# Minibinder variants against a Bacteroidota four helix bundle protein

A phenylalanine on one of the target's helices lay at the heart of the binding site, a nonpolar ring with a glutamate, a lysine and a short polar loop nearby. The target was a four helix bundle protein from Bacteroidota, and the site also took in both ends of its chain. All structures and outcomes here were computed rather than measured, so real binding may differ.

Target sequence: MEKKNIIKEKSFAFAIDIVNLYKVLIEKKEFVLSRQVVRSGTSIGANIRESEHAQSKADFIHKLSISLKEANETEYWLDLLYETKYLSEIEFQNIKPKIIELLRLLTSIIKTSKNI

Starting minibinder, 75 residues: SPDDTTPEEDAALIERVVKVFRERFGFSDEAISLFRGMVRRRGGGRKKIIETALIILAMFGVDVTPELKAEIRAL

Here is the predicted structure of the unmutated complex.
Amino acid sequence: MEKKNIIKEKSFAFAIDIVNLYKVLIEKKEFVLSRQVVRSGTSIGANIRESEHAQSKADFIHKLSISLKEANETEYWLDLLYETKYLSEIEFQNIKPKIIELLRLLTSIIKTSKNI
Amino acid sequence: SPDDTTPEEDAALIERVVKVFRERFGFSDEAISLFRGMVRRRGGGRKKIIETALIILAMFGVDVTPELKAEIRAL
Repeated sequence: MEKKNIIKEKSFAFAIDIVNLYKVLIEKKEFVLSRQVVRSGTSIGANIRESEHAQSKADFIHKLSISLKEANETEYWLDLLYETKYLSEIEFQNIKPKIIELLRLLTSIIKTSKNI
Repeated sequence: SPDDTTPEEDAALIERVVKVFRERFGFSDEAISLFRGMVRRRGGGRKKIIETALIILAMFGVDVTPELKAEIRAL
């Protein structure tokens, strides 16, 4: 089996999940925080894709650091939406582990890249 | 010095990295194309080629241990 670009695949799958979550929040008439979480949540993968065009190690790390910032922001919005009851326990548990996984992957790649 | 390489030495190194990527790590044609593209954009030289290889390994979820770094740097 060919080795896949795991971070690219998982971040795009997450972007799809965040867009679907946004649709759920709109149905619940949440129009403010939903815009925040969809912007940050879809930006994670966008910045990972930008890192593939990096011109240097520093540029690569910078692009991934932006993605990490967006991932941290996304986790904050998800926690807030959960604590304010806009997300049910089931909805939250379906997506929270996925943002945690992305945070771990990004942190690991950035750490490795700084040490090469 | 081993870090001052000709274009021919760079090409040979690139192909040794590609071989490791395919045979040891099972990397797809997408990963190989990304590696070649990054090398092209960053320019030649042994140090940059090896650094790019390590970046690709990290991107694709390989645990880049000190031992693996030494192996890649020895190519």

The loop after binder helix 1 ran along the target's N-terminus, helix 2 faced target E52 through S56, and helix 3 covered target F60 and the C-terminal end. Both chains had a phenylalanine at position 60. Each candidate was compared with the parent sequence, meaning the best design up to that point.

## F25->G + R42->D + I55->R

The candidate with F25->G + R42->D + I55->R ranked worse than the starting design and was dropped. It could not be placed reliably on the target. Beforehand, binder F25 had grazed target K3, R42 had rested on target Q55 and S56, and I55 on target K57 and F60. An arginine between a lysine and an aromatic ring was plausibly unfavorable, but its effect was not isolated.

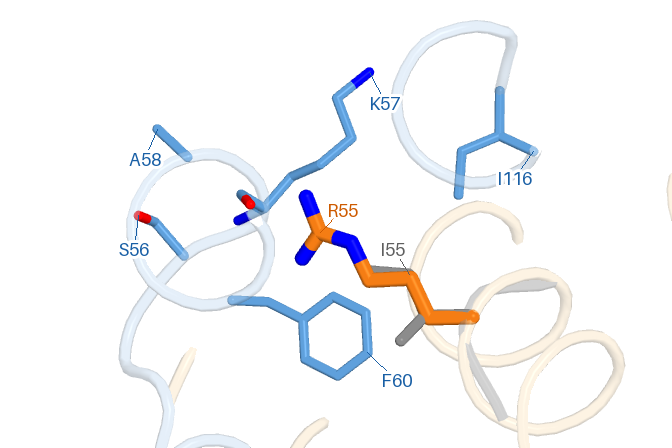
I55->R laid onto the earlier design's pose near target K57, F60 and I116, with the old side chain gray, the new one orange and target residues blue. In every panel, a dashed line is a polar contact in that particular model; some don't hold up in repeat predictions, and the text doesn't count them.

## F27->I + M38->L + L54->Y

Computed binding went down with F27->I + M38->L + L54->Y. In the parent sequence, F27 in the binder's loop lay against target K3, M38 in helix 2 brushed target E52, and L54 in helix 3 met target I116. The new shapes may have fitted poorly, though no dependable complex emerged to show where.

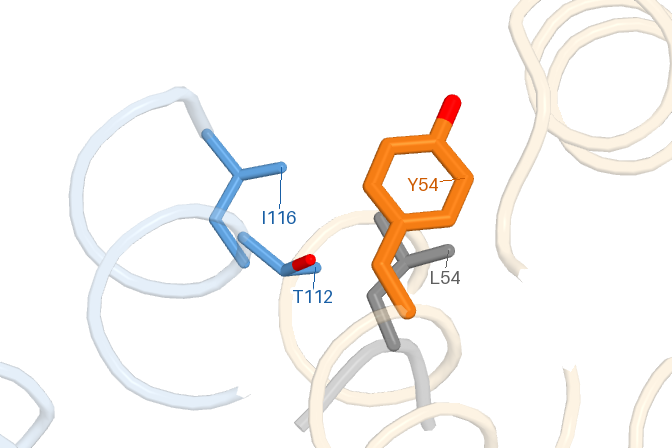
L54->Y with target T112 and I116.

## R42->F

R42->F was predicted to bind far more tightly and entered the parent sequence. The arginine in helix 2 had reached target Q55 and S56, whereas the ring covered the whole stretch from A54 to K57. Binder M38 also gained contact with target F60, and binder R41 a hydrogen bond to the target A54 backbone, although binder E51 and M59 slipped off target K57 and E52, respectively. Nonpolar cover for this loop, with less positive charge near target K57, probably accounted for the gain.

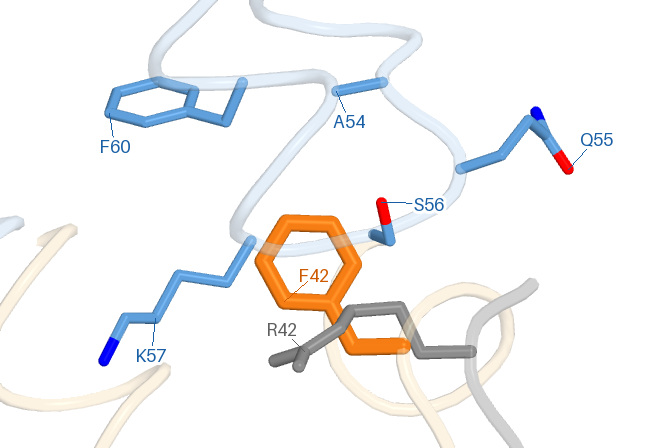
R42->F with target A54 through K57 and F60.

## F42->S

The F42->S candidate scored far below the parent sequence. Serine only skimmed target Q55, giving up the ring's broad contact with the loop, and binder I55 came away from target I116. A small polar residue was evidently a poor substitute, suggesting that removing arginine's charge was not enough by itself.

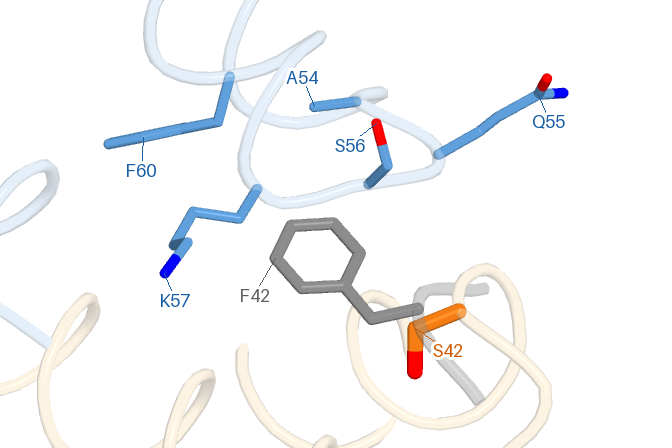
F42->S with target A54 through K57 and F60.

## E30->S + F42->L + F60->Y

Together, E30->S + F42->L + F60->Y were predicted to diminish binding greatly. Binder position 30, in helix 2, lost its salt bridge to target K8, and leucine at 42 kept only target Q55 and S56. The tyrosine in helix 3 still lay along the target's N-terminal loop. The first two mutations therefore seemed the likelier causes, in unknown proportions.

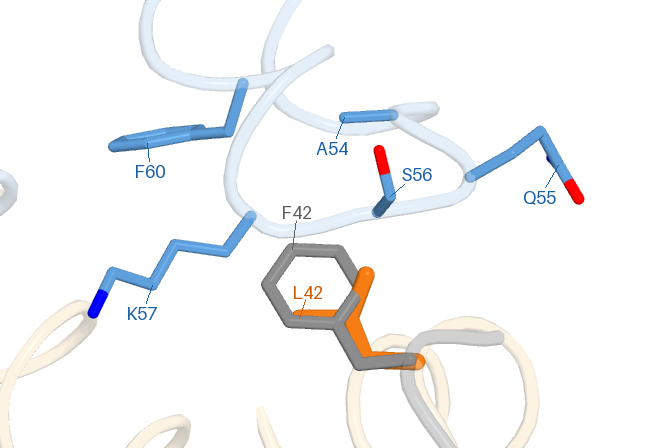
F42->L with target A54 through K57 and F60.

## F60->W

With F60->W in the binder, computed binding stayed about level, and the mutation was not kept. Tryptophan preserved the packing on target K4 and N5, extended it to K3, and hydrogen bonded to the backbone of K3 and K4. These extra contacts brought no clear benefit, for reasons the structure left open.

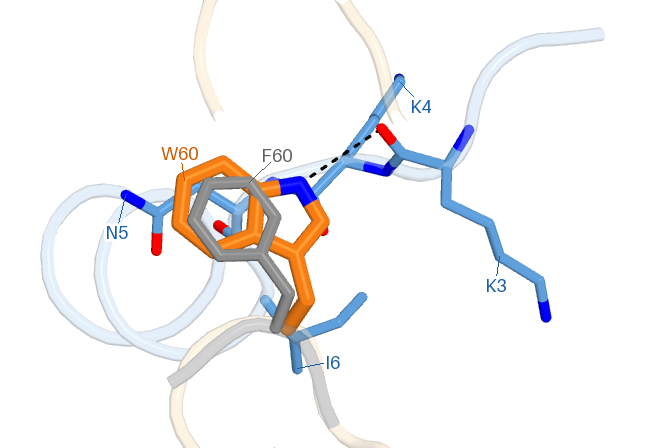
Binder F60->W with target K3, K4, N5 and I6.

## D29->H

D29->H ranked about the same as the parent sequence, which was retained. The aspartate, early in helix 2, had no lasting partner on the target, and histidine came only just within reach of target E2. This position appeared too peripheral to matter much.

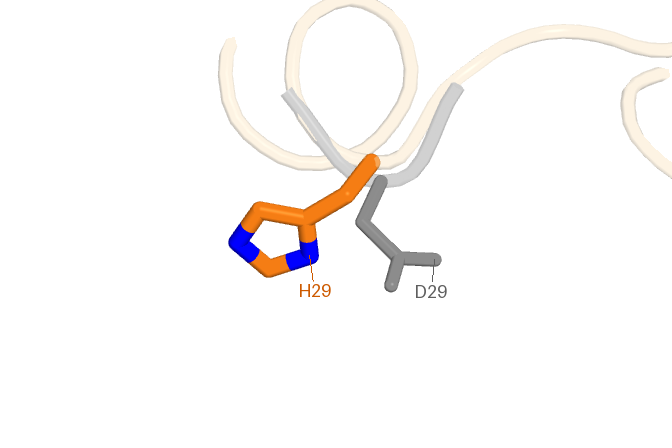
D29->H, with no target residue close enough to be drawn.

## R41->H

The R41->H candidate was predicted to bind more weakly. From helix 2, arginine had hydrogen bonded to the backbone of target E52 and A54 while lying against H53 and Q55. Histidine kept only the Q55 contact, presumably being too short to reach the carbonyl oxygens that accepted arginine's hydrogen bonds.

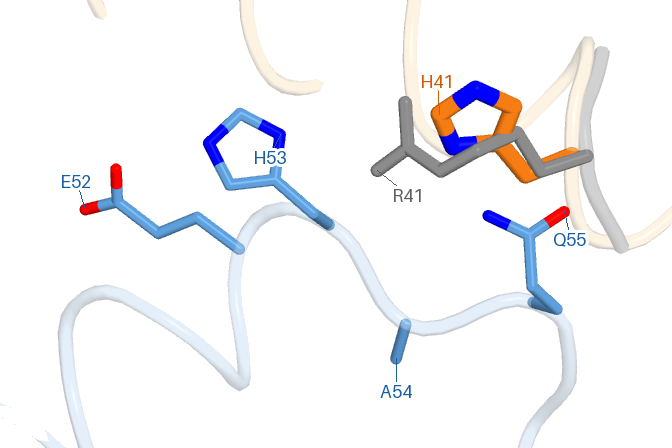
R41->H with target E52, H53, A54 and Q55.

## G26->N + S28->G + F42->W

Computed binding went up with G26->N + S28->G + F42->W, and all three were carried forward. In the binder's loop, N26 kept the main-chain hydrogen bond with target K3 and added one to the target M1 backbone, while G28 gave up most of the contact with target E2. Tryptophan covered the same stretch as phenylalanine, reached target F60 as well, and hydrogen bonded to the target A54 backbone, as its ring NH allows. No single mutation could be credited.

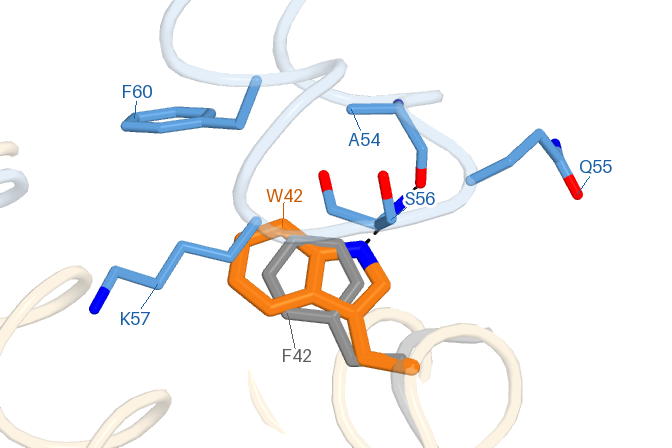
F42->W with target A54 through K57 and F60.

## I55->M

I55->M scored below the parent sequence. At this helix 3 position, both side chains touched target K57, F60, S113 and I116, so the contacts did not explain the drop. The stiffer, branched isoleucine may have filled the space at a lower cost in flexibility.

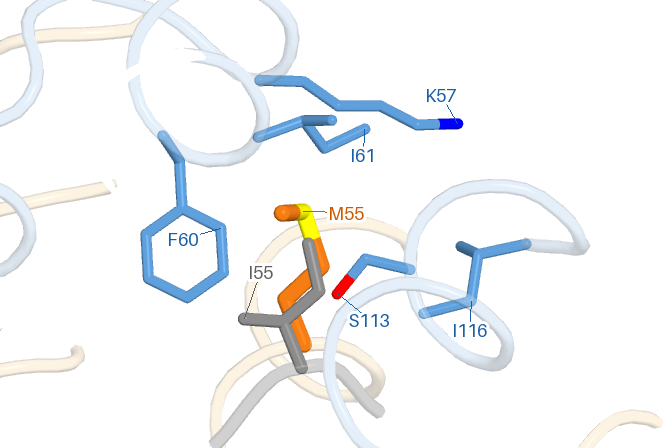
I55->M with target K57, F60, S113 and I116.

## M38->K + W42->L + I55->H

The combination M38->K + W42->L + I55->H ranked far worse. No trustworthy bound arrangement was found. All three original residues had touched target F60, with M38 also against target E52 and W42 bonded to the target's loop. Adding charge and polarity around that ring while shrinking residue 42 probably disrupted the nonpolar center of the interface.

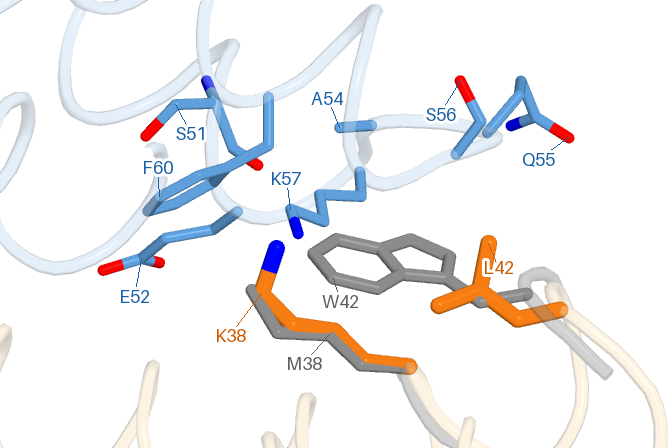
W42->L and M38->K laid onto the earlier design's pose near target E52, A54 through K57 and F60.

## F60->Y

On its own, binder F60->Y left predicted binding essentially unchanged and was not adopted. Tyrosine held on to target K4 and N5 and added K3, while the hydrogen bonds from binder N26 to target M1 and binder E30 to target N5 disappeared. This tolerance suggested that the earlier drop involving F60->Y had come mainly from its companion mutations.

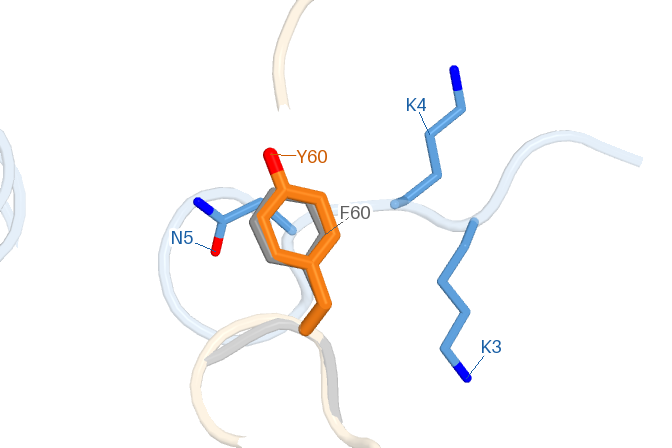
Binder F60->Y with target K3, K4 and N5.

## G28->N + D29->I + E30->I

G28->N + D29->I + E30->I was predicted to diminish binding. Binder N28 gained a hydrogen bond to target E2, but neither isoleucine found a steady partner. Losing E30's salt bridge to target K8 and hydrogen bond to target N5 may have outweighed both that gain and any relief of repulsion from target E52.

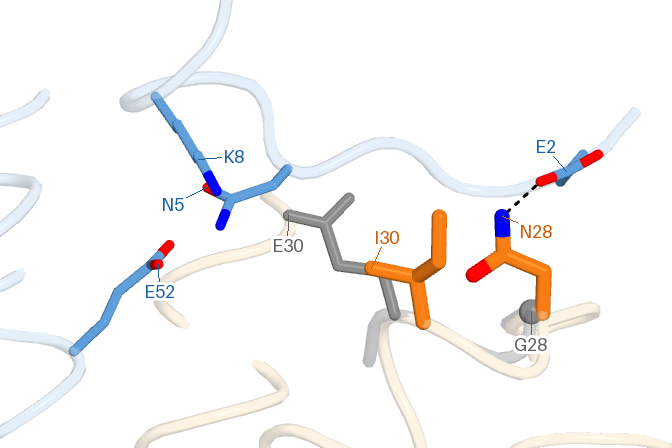
E30->I and G28->N with target E2, N5, K8 and E52.

## F60->N

Computed binding went down with binder F60->N. Where the ring had rested on target K4 and N5, asparagine made only glancing contact with K4, N5 and I6. New contacts elsewhere, including a salt bridge from binder E51 to target K57, did not compensate. Since tryptophan and tyrosine had been tolerated, a broad aromatic face seemed to be what suited this position.

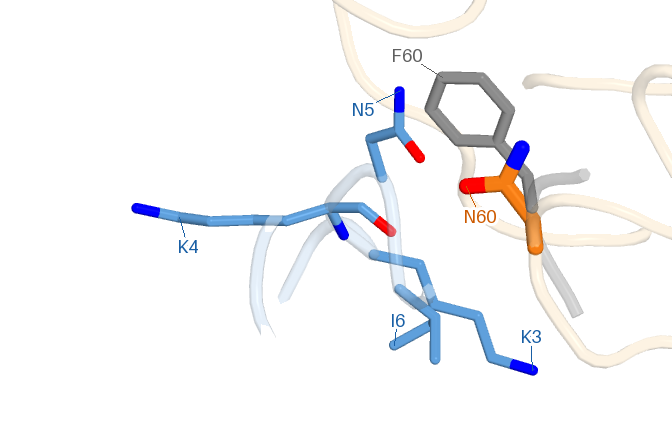
Binder F60->N with target K3, K4, N5 and I6.

## M59->Y

M59->Y was predicted to boost binding and joined the parent sequence. The methionine in helix 3 had leaned on target F60 alone. Tyrosine kept that contact, spread onto target I7, I48, E52 and I109, and hydrogen bonded to E52. Its ring and hydroxyl apparently matched a hydrophobic hollow with a carboxylate at its edge.

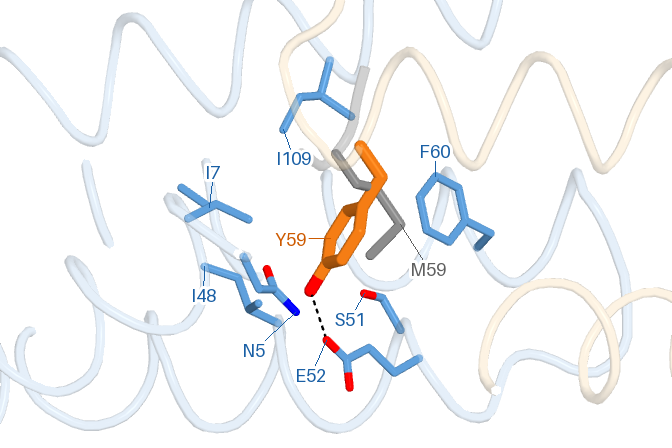
M59->Y with target I7, I48, E52, F60 and I109.

## F27->Y + E30->D + L34->Y

The F27->Y + E30->D + L34->Y candidate scored far below the parent sequence. Binder Y27 and Y34 met target K3 and E52, respectively, as their predecessors had. Aspartate at 30 kept the charge but lost target N5 and K8, probably because it was a methylene shorter. The bulkier Y34 might also have crowded helix 2 against the target, and these effects were not separated.

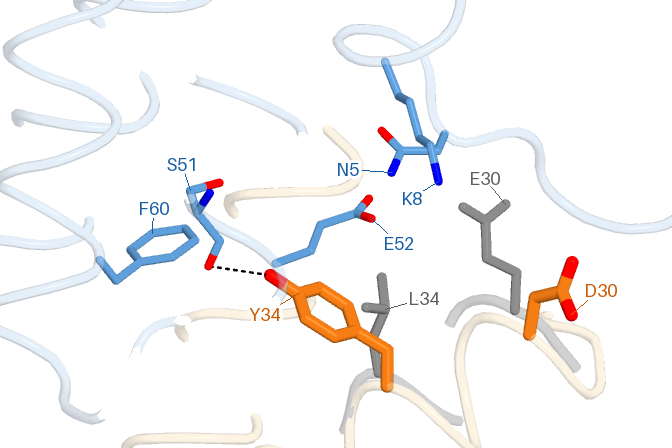
L34->Y and E30->D with target N5, K8, E52 and F60.

## R73->K

R73->K made no appreciable difference to computed binding and was set aside. The arginine in helix 4 had only grazed target I116, and lysine made no consistent contact, so there was seemingly little to lose.

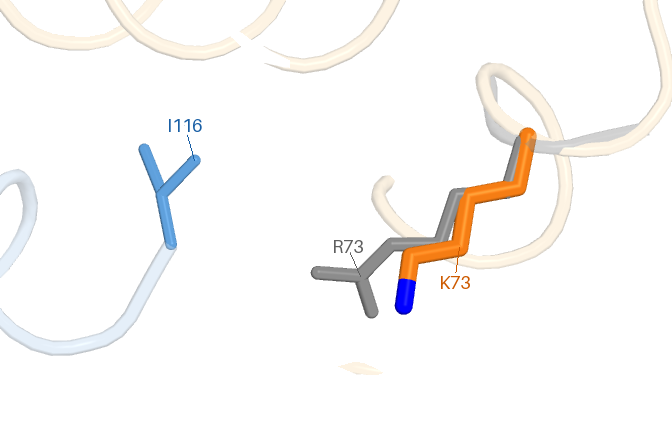
R73->K with target I116.

## R73->Y

The R73->Y candidate ranked level with the parent sequence, so arginine stayed. Tyrosine did not turn the faint contact with target I116 into steady packing, consistent with a position outside the working interface.

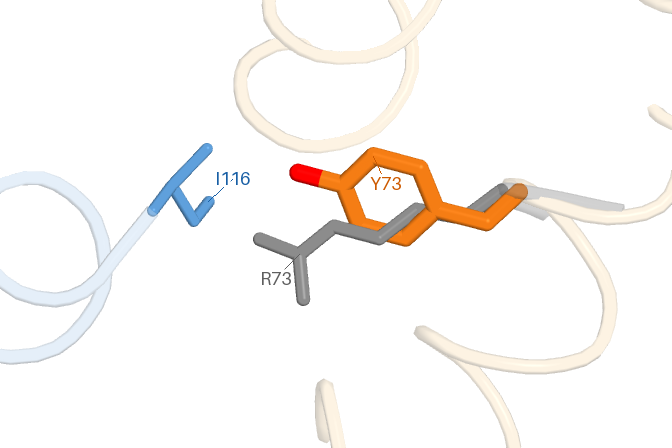
R73->Y with target I116.

## W42->V

W42->V scored about the same as the parent sequence, which kept its tryptophan. Valine touched only target S56 and lost the hydrogen bond to target A54, and binder M38 left target E52 and F60. Meanwhile, binder R41 gained a hydrogen bond to the target H53 backbone and contact with Q55. That adjustment, or the support now given by binder Y59, may have made a small hydrophobic residue sufficient, but the contacts did not fully explain the result.

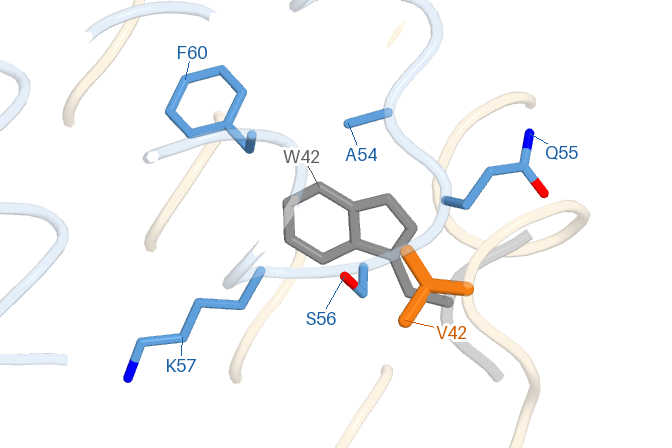
W42->V with target A54 through K57 and F60.

## G26->N + S28->G + R42->W + M59->Y

The best design overall differed from the start by G26->N + S28->G + R42->W + M59->Y. It ranked far better than the starting design, and its interface was predicted with confidence.

Final sequence: SPDDTTPEEDAALIERVVKVFRERFNFGDEAISLFRGMVRRWGGGRKKIIETALIILAYFGVDVTPELKAEIRAL

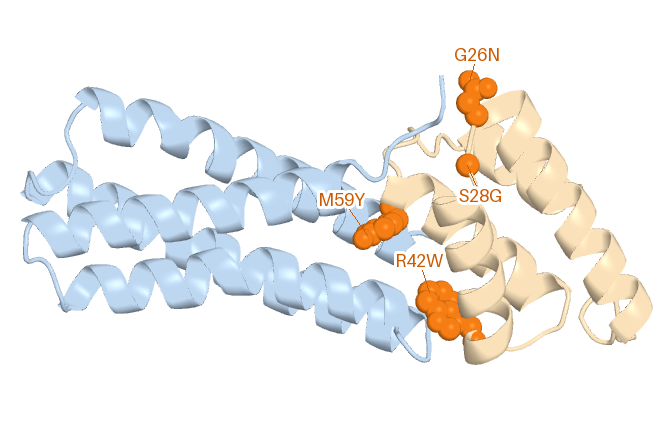
The whole final complex, with the target pale blue, the binder pale orange and the side chains that differ from the start as orange spheres.

## What the predictions favored

The predictions favored nonpolar cover on and around target F60. The clearest gains came from phenylalanine in place of arginine at binder position 42, over target A54 through K57, and from tyrosine at 59, among the target's isoleucines and bonded to its E52. Tryptophan also served at 42, as did valine once Y59 was present, while leucine appeared only in losing combinations. Binder position 55 did better with isoleucine than methionine, and position 60 accepted phenylalanine, tyrosine or tryptophan against the target's N-terminal loop.

Around that center, the predictions preferred long charged side chains: binder R41 for the target backbone at E52 and A54, and probably binder E30 for target K8 and N5, although E30 was never changed alone. Single mutations at binder positions 29 and 73 mattered little.

The computed results argued against small polar residues at binder positions 42 and 60, against histidine at 41 and, less certainly, against charged or polar residues at 38 and 55.